Engineer: The target is phosphinothricin N-acetyltransferase: MRKFRLATEADAGAIAAIYAPYVMTPITFDTEAPTASDFAGRIAELQQTYPFLVAEVDGKIVGYAYAHRFRERAAYQWGAELSIYLVRDYHRRGTGRALYEALLKILKRQGFRMAYGCITVPNPASVALHEKLGFRPVGVLRSAGWKGGAWHDVMWLERRLGAGTGAPTPIVPIGEIGVSDILDAYRED

The starting nanobody is: EVQLVESGGGLVKPGGSLRLSCAASGFPVNKYAMAWFRQAPGKEREFVSAIFTAGDTYYADSVKGRFTISRDNAKNSLYLQMNSLRAEDTAVYYCAAVEEYPGGDFDIYWGQGTLVTVSS

A model of the two together, with the target as the first chain:
């Protein structure tokens, strides 16, 4: 019934359709919804390094989650920023938590040391989700973005993905690492 | 309680114009972010345009300069003026409204859709 898998460019239309309503809210700072073509390019580019996951229920994509570069400079490369979007009916059903858990396990296996979340606040549901997943708030950037006739605050959250303070190993790109055991653990029939 | 009813769709030749209407009931249109989406046969629903409560407007790149979103608070209605129509604009057009709740959650309400066919 439910399964998680890596996205393909063929998923771009469904992903764009999930994302587009969020553009009507301050949950995202996009003011124009990306097209299916935009998402196809994003999936292809990100999956040179990062995981991009979809959640399927009865063959229909109901959500997605992905990681991307935290910051441009090379020293930041062991940190990843995460994003998740679900169809409204799948909010608060545990699918978001499970999808993020799978994403975090993959990132840890790849050698990432830190995961980051960035949330427009107030958003108790998203904050609760991140806290249940072991994220903790770093701080709030006040008046971080202007959208819909108002200034919005943004909270950053962080989670450590491993023990130890020694030198990092090189990141293993998503295409060079096995993830089926992680993803299969979240399958529900 | 919340209802959105689209109208104004029809058959039009390329280069023509149509004006879509969305009659809202159960809420004032100036209190919700409002949008038009469209879905062509065999494709996913895609964003067309939005107007936020403060009145700022946004458009998909494919319709900028050709489409204009507006609302009339006295008639509690949302409009989409579509000019210079092209075959690729053929779709069912949906009105949408976003109700935000304290604490960051939201609901989205959809109309039933009105068909626009652009064909020579």
């Amino acid at each position: 019934m439910r399964k998680f898998r890596l996205a393909t460019e063929a998923d771009a239309g469904a992903i764009a359709a999930i994302y587009a309503p969020y553009v009507m809210t301050p949950i995202t700072f996009d003011t124009e919804a990306p097209t299916a073509s935009d998402f196809a390019g994003r999936i292809a580019e990100l999956q040179q390094t990062y995981p991009f996951l979809v959640a399927e229920v009865d063959g229909k994509i109901v959500g997605y989650a992905y990681a991307h570069r935290f910051r441009e400079r090379a020293a930041y490369q062991w940190g990843a920023e995460l994003s998740i979007y679900l169809v409204r009916d799948y909010h608060r059903r545990g699918t978001g938590r499970a999808l993020y858990e799978a994403l975090l396990k993959i990132l840890k296996r790849q050698g990432f040391r830190m995961a980051y979340g960035c949330i427009t606040v107030p958003n108790p549901a998203s904050v609760a989700l991140h806290e249940k997943l072991g994220f903790r708030p770093v701080g709030v950037l006040r008046s971080a973005g202007w959208k819909g006739g108002a200034w919005h605050d943004v909270m950053w959250l962080e989670r450590r993905l491993g023990a130890g303070t020694g030198a990092p190993t090189p990141i293993v790109p998503i295409g060079e690492i096995g993830v089926s055991d992680i993803l299969d653990a979240y399958r529900e029939d | 309680e919340v209802q959105l009813v689209e109208s104004g769709g029809g058959l039009v030749k390329p280069g023509g114009s149509l004006r879509l209407s969305c009659a809202a009931s159960g809420f004032p249109v100036n209190k919700y972010a409002m949008a038009w989406f469209r879905q062509a046969p065999g494709k996913e629903r895609e964003f067309v345009s939005a107007i936020f409560t403060a009145g700022d407007t946004y458009y998909a790149d494919s319709v900028k300069g050709r489409f204009t979103i507006s609302r009339d608070n006295a008639k509690n209605s949302l409009y989409l003026q579509m000019n210079s129509l092209r075959a690729e604009d053929t779709a069912v057009y949906y009105c949408a409204a976003v109700e935000e709740y304290p604490g960051g959650d939201f609901d989205i309400y959809w109309g039933q859709g009105t068909l626009v066919t652009v064909s020579s």

Analyst: All structures and binding effects here are computed predictions, not experimental measurements.

Engineer: What does Ile108Leu, in the binder's CDR3, do?

Analyst: Predicted binding is essentially unchanged. Both side chains rest against Pro21 in a target helix, so either hydrophobic shape seems to serve. Elsewhere, binder Ala50 loses contact with target Met24, and binder Asp56 loses a hydrogen bond to target Gly148, at no evident cost. The starting design remains the reference, against which the next round is judged.

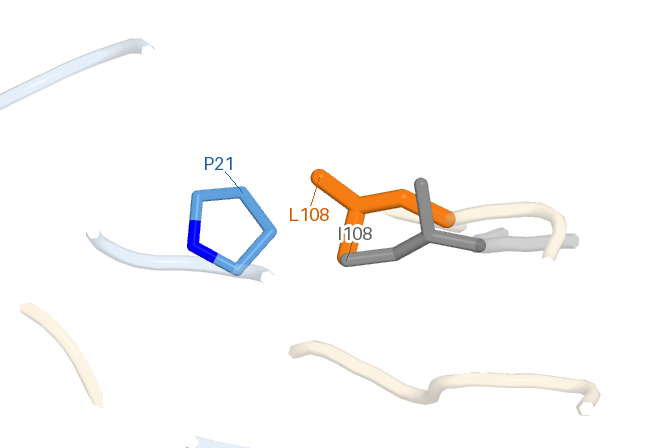
Ile108Leu beside target Pro21, with the old side chain in gray, the new one in orange and the target in blue. These views use one predicted model apiece and draw its polar contacts as dashes; only those that persist from model to model count as bonds in the text.

Engineer: What about Val98Ala/Gly103Asp, both in CDR3?

Analyst: The pair is expected to help, and it becomes the reference. Ala98 keeps valine's contact with target Met24, while binder Ala33, Phe37 and Ala96 now meet that methionine and Ala50 leaves it. Gly103 only grazes target Asn123, Pro124 and Ala125, whereas Asp103 forms a backbone-to-backbone hydrogen bond with Ala125. A smaller residue 98 may let Met24 settle in, or the loop may be better anchored, but neither mutation can be credited alone.

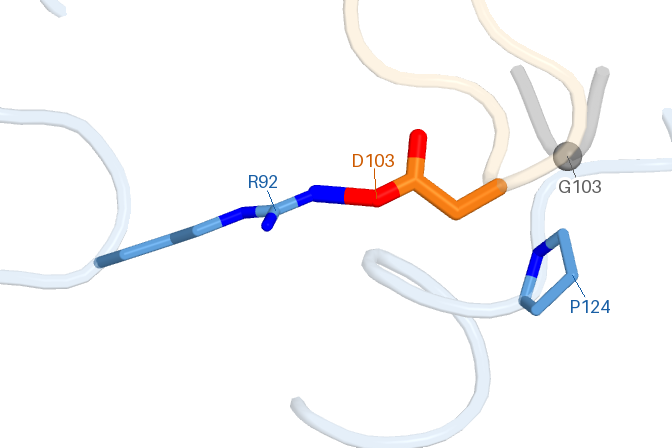
Gly103Asp with target Arg92 and Pro124.

Engineer: And if that aspartate becomes serine, Asp103Ser?

Analyst: Predicted binding stays about level, so the reference keeps Asp103. Serine gives up the bond to target Ala125 and only brushes Pro124, and binder Asp105 loses its salt bridge to target Arg88. New CDR2 contacts with target Thr25 and Gly149 may compensate. The acidic side chain at 103 does not appear essential.

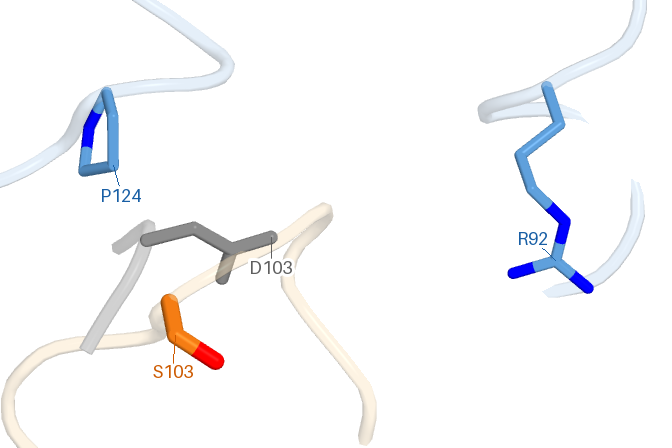
Asp103Ser with target Arg92 and Pro124.

Engineer: How does Phe52Val/Asp105Trp fare, spanning CDR2 and CDR3?

Analyst: It is expected to be a far weaker binder and is dropped. In the reference, Phe52 lies against target Met24, Lys147 and Gly148, while Asp105 makes a salt bridge with target Arg88 and a hydrogen bond with His91. The variant cannot be placed reliably on the target, so its contacts are unknown. Losing the aromatic ring, putting a bulky indole at a polar site, or both could be responsible.

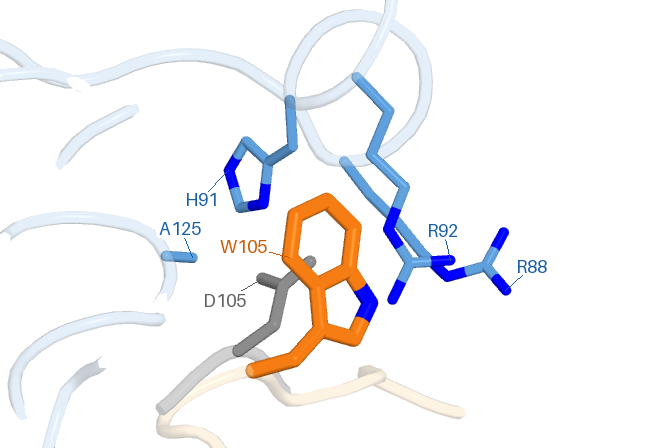
Asp105Trp with target Arg88, His91, Arg92 and Ala125.

Engineer: What happens with Glu100Thr/Asp105Asn in CDR3?

Analyst: The pair is expected neither to help nor to hurt, and the reference stands. Position 100 trades contact with target Pro26 for Thr25. Asn105 loses the links to target Arg88 and His91 and just skims Arg92. That suggests the charge at 105 is dispensable, unless the two mutations offset each other.

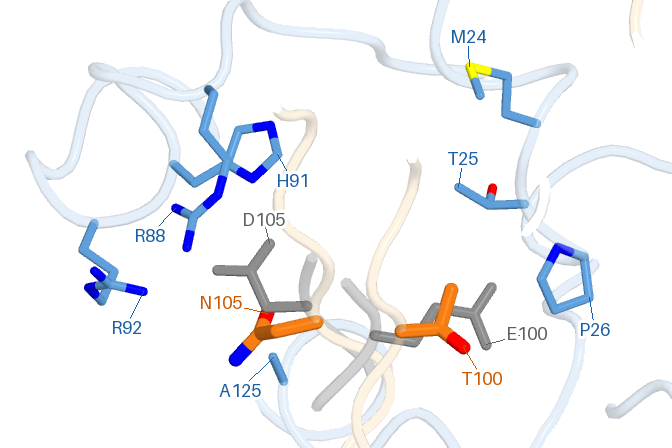
Glu100Thr/Asp105Asn with target residues including Thr25, Pro26, Arg88, His91 and Arg92.

Engineer: What does Phe52Tyr do in CDR2?

Analyst: It is predicted to weaken binding, so Phe52 stays. Tyrosine still lies against target Lys147 and Gly148 and adds a hydrogen bond to the backbone of Val23, but it loses Met24. Binder Glu100 also picks up target Thr25. Accommodating the hydroxyl may draw the ring off the methionine, costing more than the new bond returns.

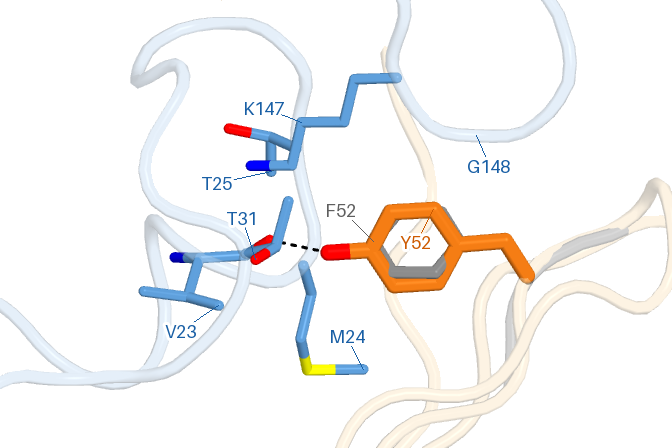
Phe52Tyr among target Val23, Met24, Lys147 and Gly148.

Engineer: And Ala33Leu/Glu100Thr, in CDR1 and CDR3?

Analyst: Predicted binding is much weaker, and the reference is kept. There, Ala33 touches target Met24 and Glu100 touches target Pro26, but the variant has no dependable bound arrangement to compare. Glu100Thr is tolerated alongside Asp105Asn, which casts suspicion on the leucine, though this round does not isolate it.

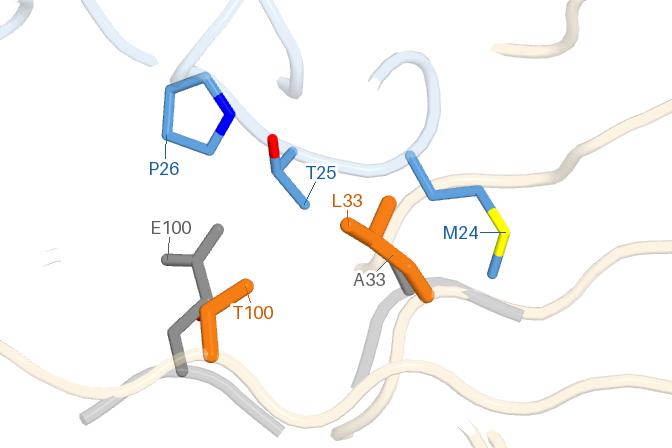
Ala33Leu/Glu100Thr with target Met24, Thr25 and Pro26.

Engineer: What about Ala33Ile by itself?

Analyst: It is expected to hurt badly, so Ala33 stays. Alanine's methyl group sits by target Met24, and with isoleucine the complex cannot be modelled with confidence. Both variants with a larger residue here fare poorly, so the likely explanation is too little room beside the methionine, even for a hydrophobic group.

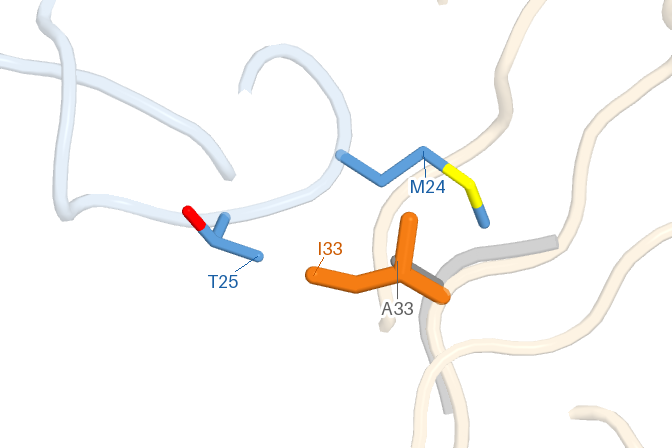
Ala33Ile beside target Met24 and Thr25.

Engineer: How does Glu100Met, in CDR3, compare?

Analyst: It is predicted to strengthen binding and joins the reference. Glutamate contacts target Pro26, while methionine covers both Thr25 and Pro26. A long, flexible, uncharged side chain probably suits the threonine methyl and proline ring of this loop better than a carboxylate does. Binder Asp107 also gains packing against target Arg88, although binder Ala33 slips away from target Met24.

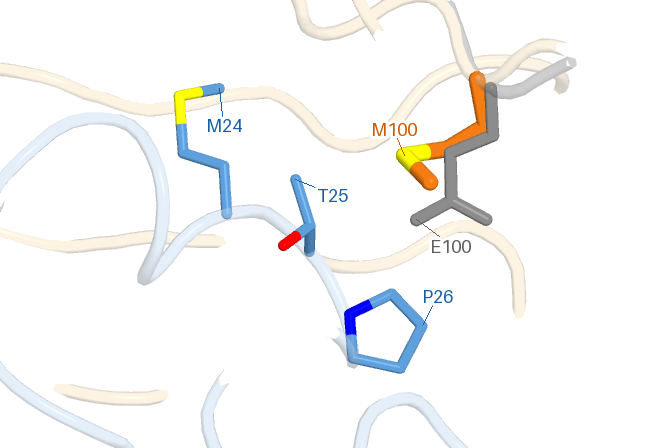
Glu100Met with target Met24, Thr25 and Pro26.

Engineer: What comes of Thr53Pro, in CDR2?

Analyst: This variant is expected to be a stronger binder and becomes the reference. Neither threonine nor proline holds a steady contact with the target. Binder Ala33 regains target Met24, and binder Asp56 loses its hydrogen bond to the backbone of target Gly148. Those shifts do not clearly explain the gain. Proline restricts the backbone and may steady the loop carrying Phe52.

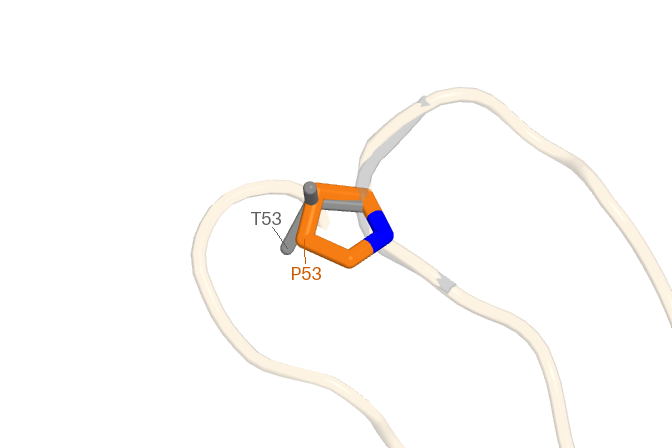
Thr53Pro, with no target residue near enough to be drawn.

Engineer: What does Ile108Leu do on this reference?

Analyst: Again, predicted binding hardly moves, and Ile108 is retained. Leucine takes over the contact with target Pro21, with nothing gained or lost elsewhere. The two isomers look interchangeable in both backgrounds.

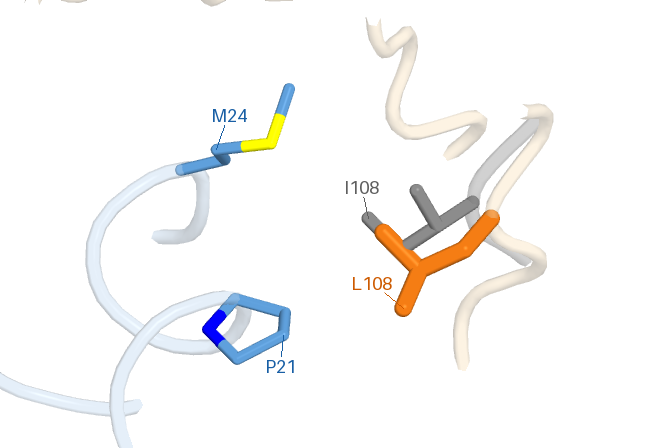
Ile108Leu with target Pro21 and Met24.

Engineer: And Phe52Ser, back in CDR2?

Analyst: Predicted binding is weaker, so the reference holds. Serine touches target Gly148 and hydrogen-bonds to its backbone, but loses phenylalanine's contacts with target Met24 and Lys147. As with tyrosine, a new polar bond apparently cannot repay the lost packing.

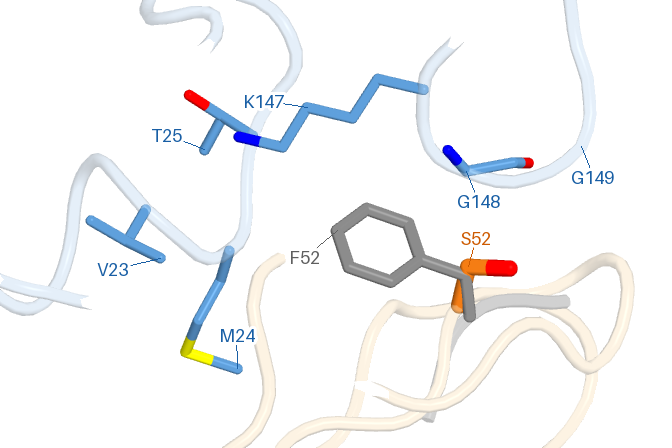
Phe52Ser near target Met24, Lys147, Gly148 and Gly149.

Engineer: What about Phe52His?

Analyst: That mutation is also expected to hurt and is not kept. Histidine meets target Met24, Lys147 and Gly148, just as phenylalanine does. However, binder Asp56 shifts its hydrogen bond from target Gly149 to Gly148, binder Tyr58 loses its own to Gly148, and binder Asp103 loses packing against target Ala125. The smaller, more polar ring may fill the site less well and unsettle its neighbours.

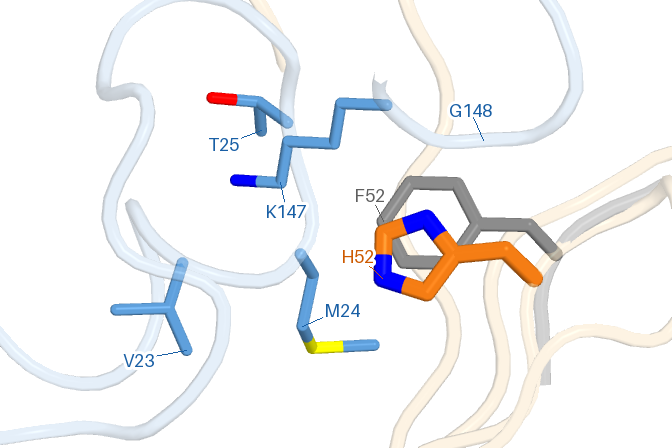
Phe52His near target Val23, Met24, Lys147 and Gly148.

Engineer: How does Gly104His, in CDR3, fare?

Analyst: It is predicted to weaken binding sharply, so Gly104 stays. Glycine lightly brushes target Ile27, Asn123 and Pro124, and histidine brushes only Asn123. Next door, binder Asp103 loses both its backbone hydrogen bond and its packing with target Ala125, touching Pro124 instead. Binder Asp56 regains its bond to target Gly148. Glycine may permit a turn or close approach that histidine cannot, which would make it important despite so little direct contact.

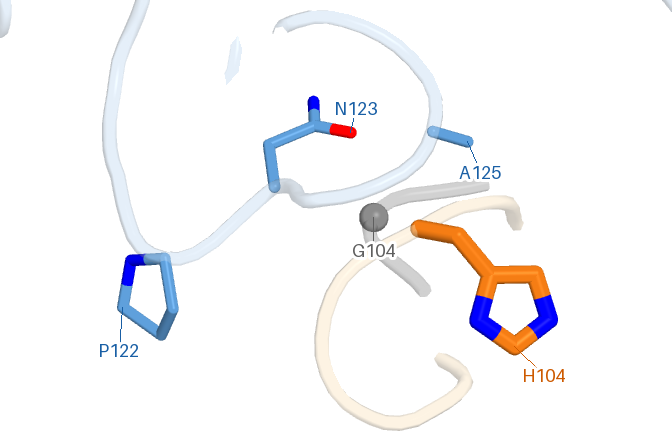
Gly104His with target Pro122, Asn123 and Ala125.

Engineer: And Met34Val, in CDR1?

Analyst: Predicted binding is about the same, and the reference keeps Met34. Either residue makes only glancing contact with target Met24, consistent with a minor role at the interface.

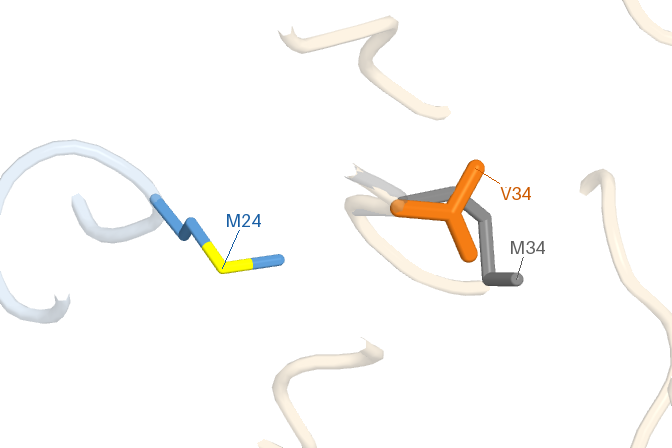
Met34Val beside target Met24.

Engineer: Which design ranks best overall?

Analyst: The one carrying Thr53Pro/Val98Ala/Glu100Met/Gly103Asp. It is expected to be a far stronger binder than the start, and its interface is modelled with confidence. Its sequence is: EVQLVESGGGLVKPGGSLRLSCAASGFPVNKYAMAWFRQAPGKEREFVSAIFPAGDTYYADSVKGRFTISRDNAKNSLYLQMNSLRAEDTAVYYCAAAEMYPDGDFDIYWGQGTLVTVSS

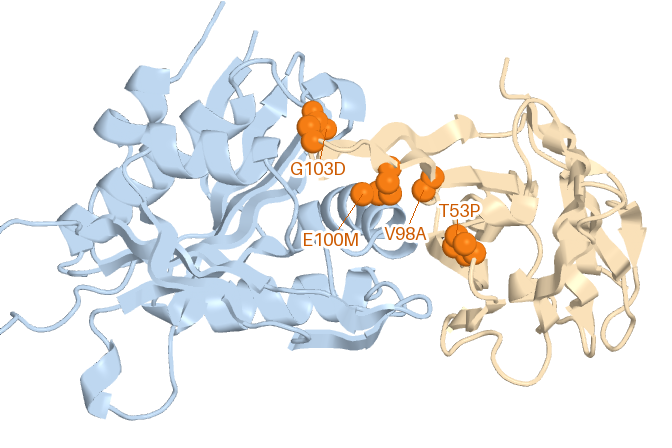
The whole final complex, with the target in pale blue, the binder in pale orange and side chains that differ from the start as orange spheres.

Engineer: What does this target want from a binder?

Analyst: The predictions favor a snug hydrophobic pocket around target Met24, built from small binder residues, Ala33, Ala35, Ala96 and Ala98, and the rings of Phe37 and Phe52. Phenylalanine at 52 outranks tyrosine, serine and histidine, and proline beside it is favored, perhaps for loop shape. Nearby, binder Met100 covers target Thr25 and Pro26, and isoleucine or leucine at 108 covers target Pro21. Binder Phe106 lies against target Tyr22, Thr25 and Ile27, though no round varies it.

Among the polar contacts, binder Asp103, Asp105 and Asp107 face the target's Arg88 and Arg92 patch, although variants with serine at 103 or asparagine at 105 hold level. Binder Asp56 and Tyr58 hydrogen-bond to the target backbone at Gly149 and Gly148, and binder Lys64 pairs with target Glu32.

The predictions also favor keeping glycine at binder position 104, avoiding bulk at 33, and preserving the nonpolar packing at 52 even when a replacement offers an extra hydrogen bond.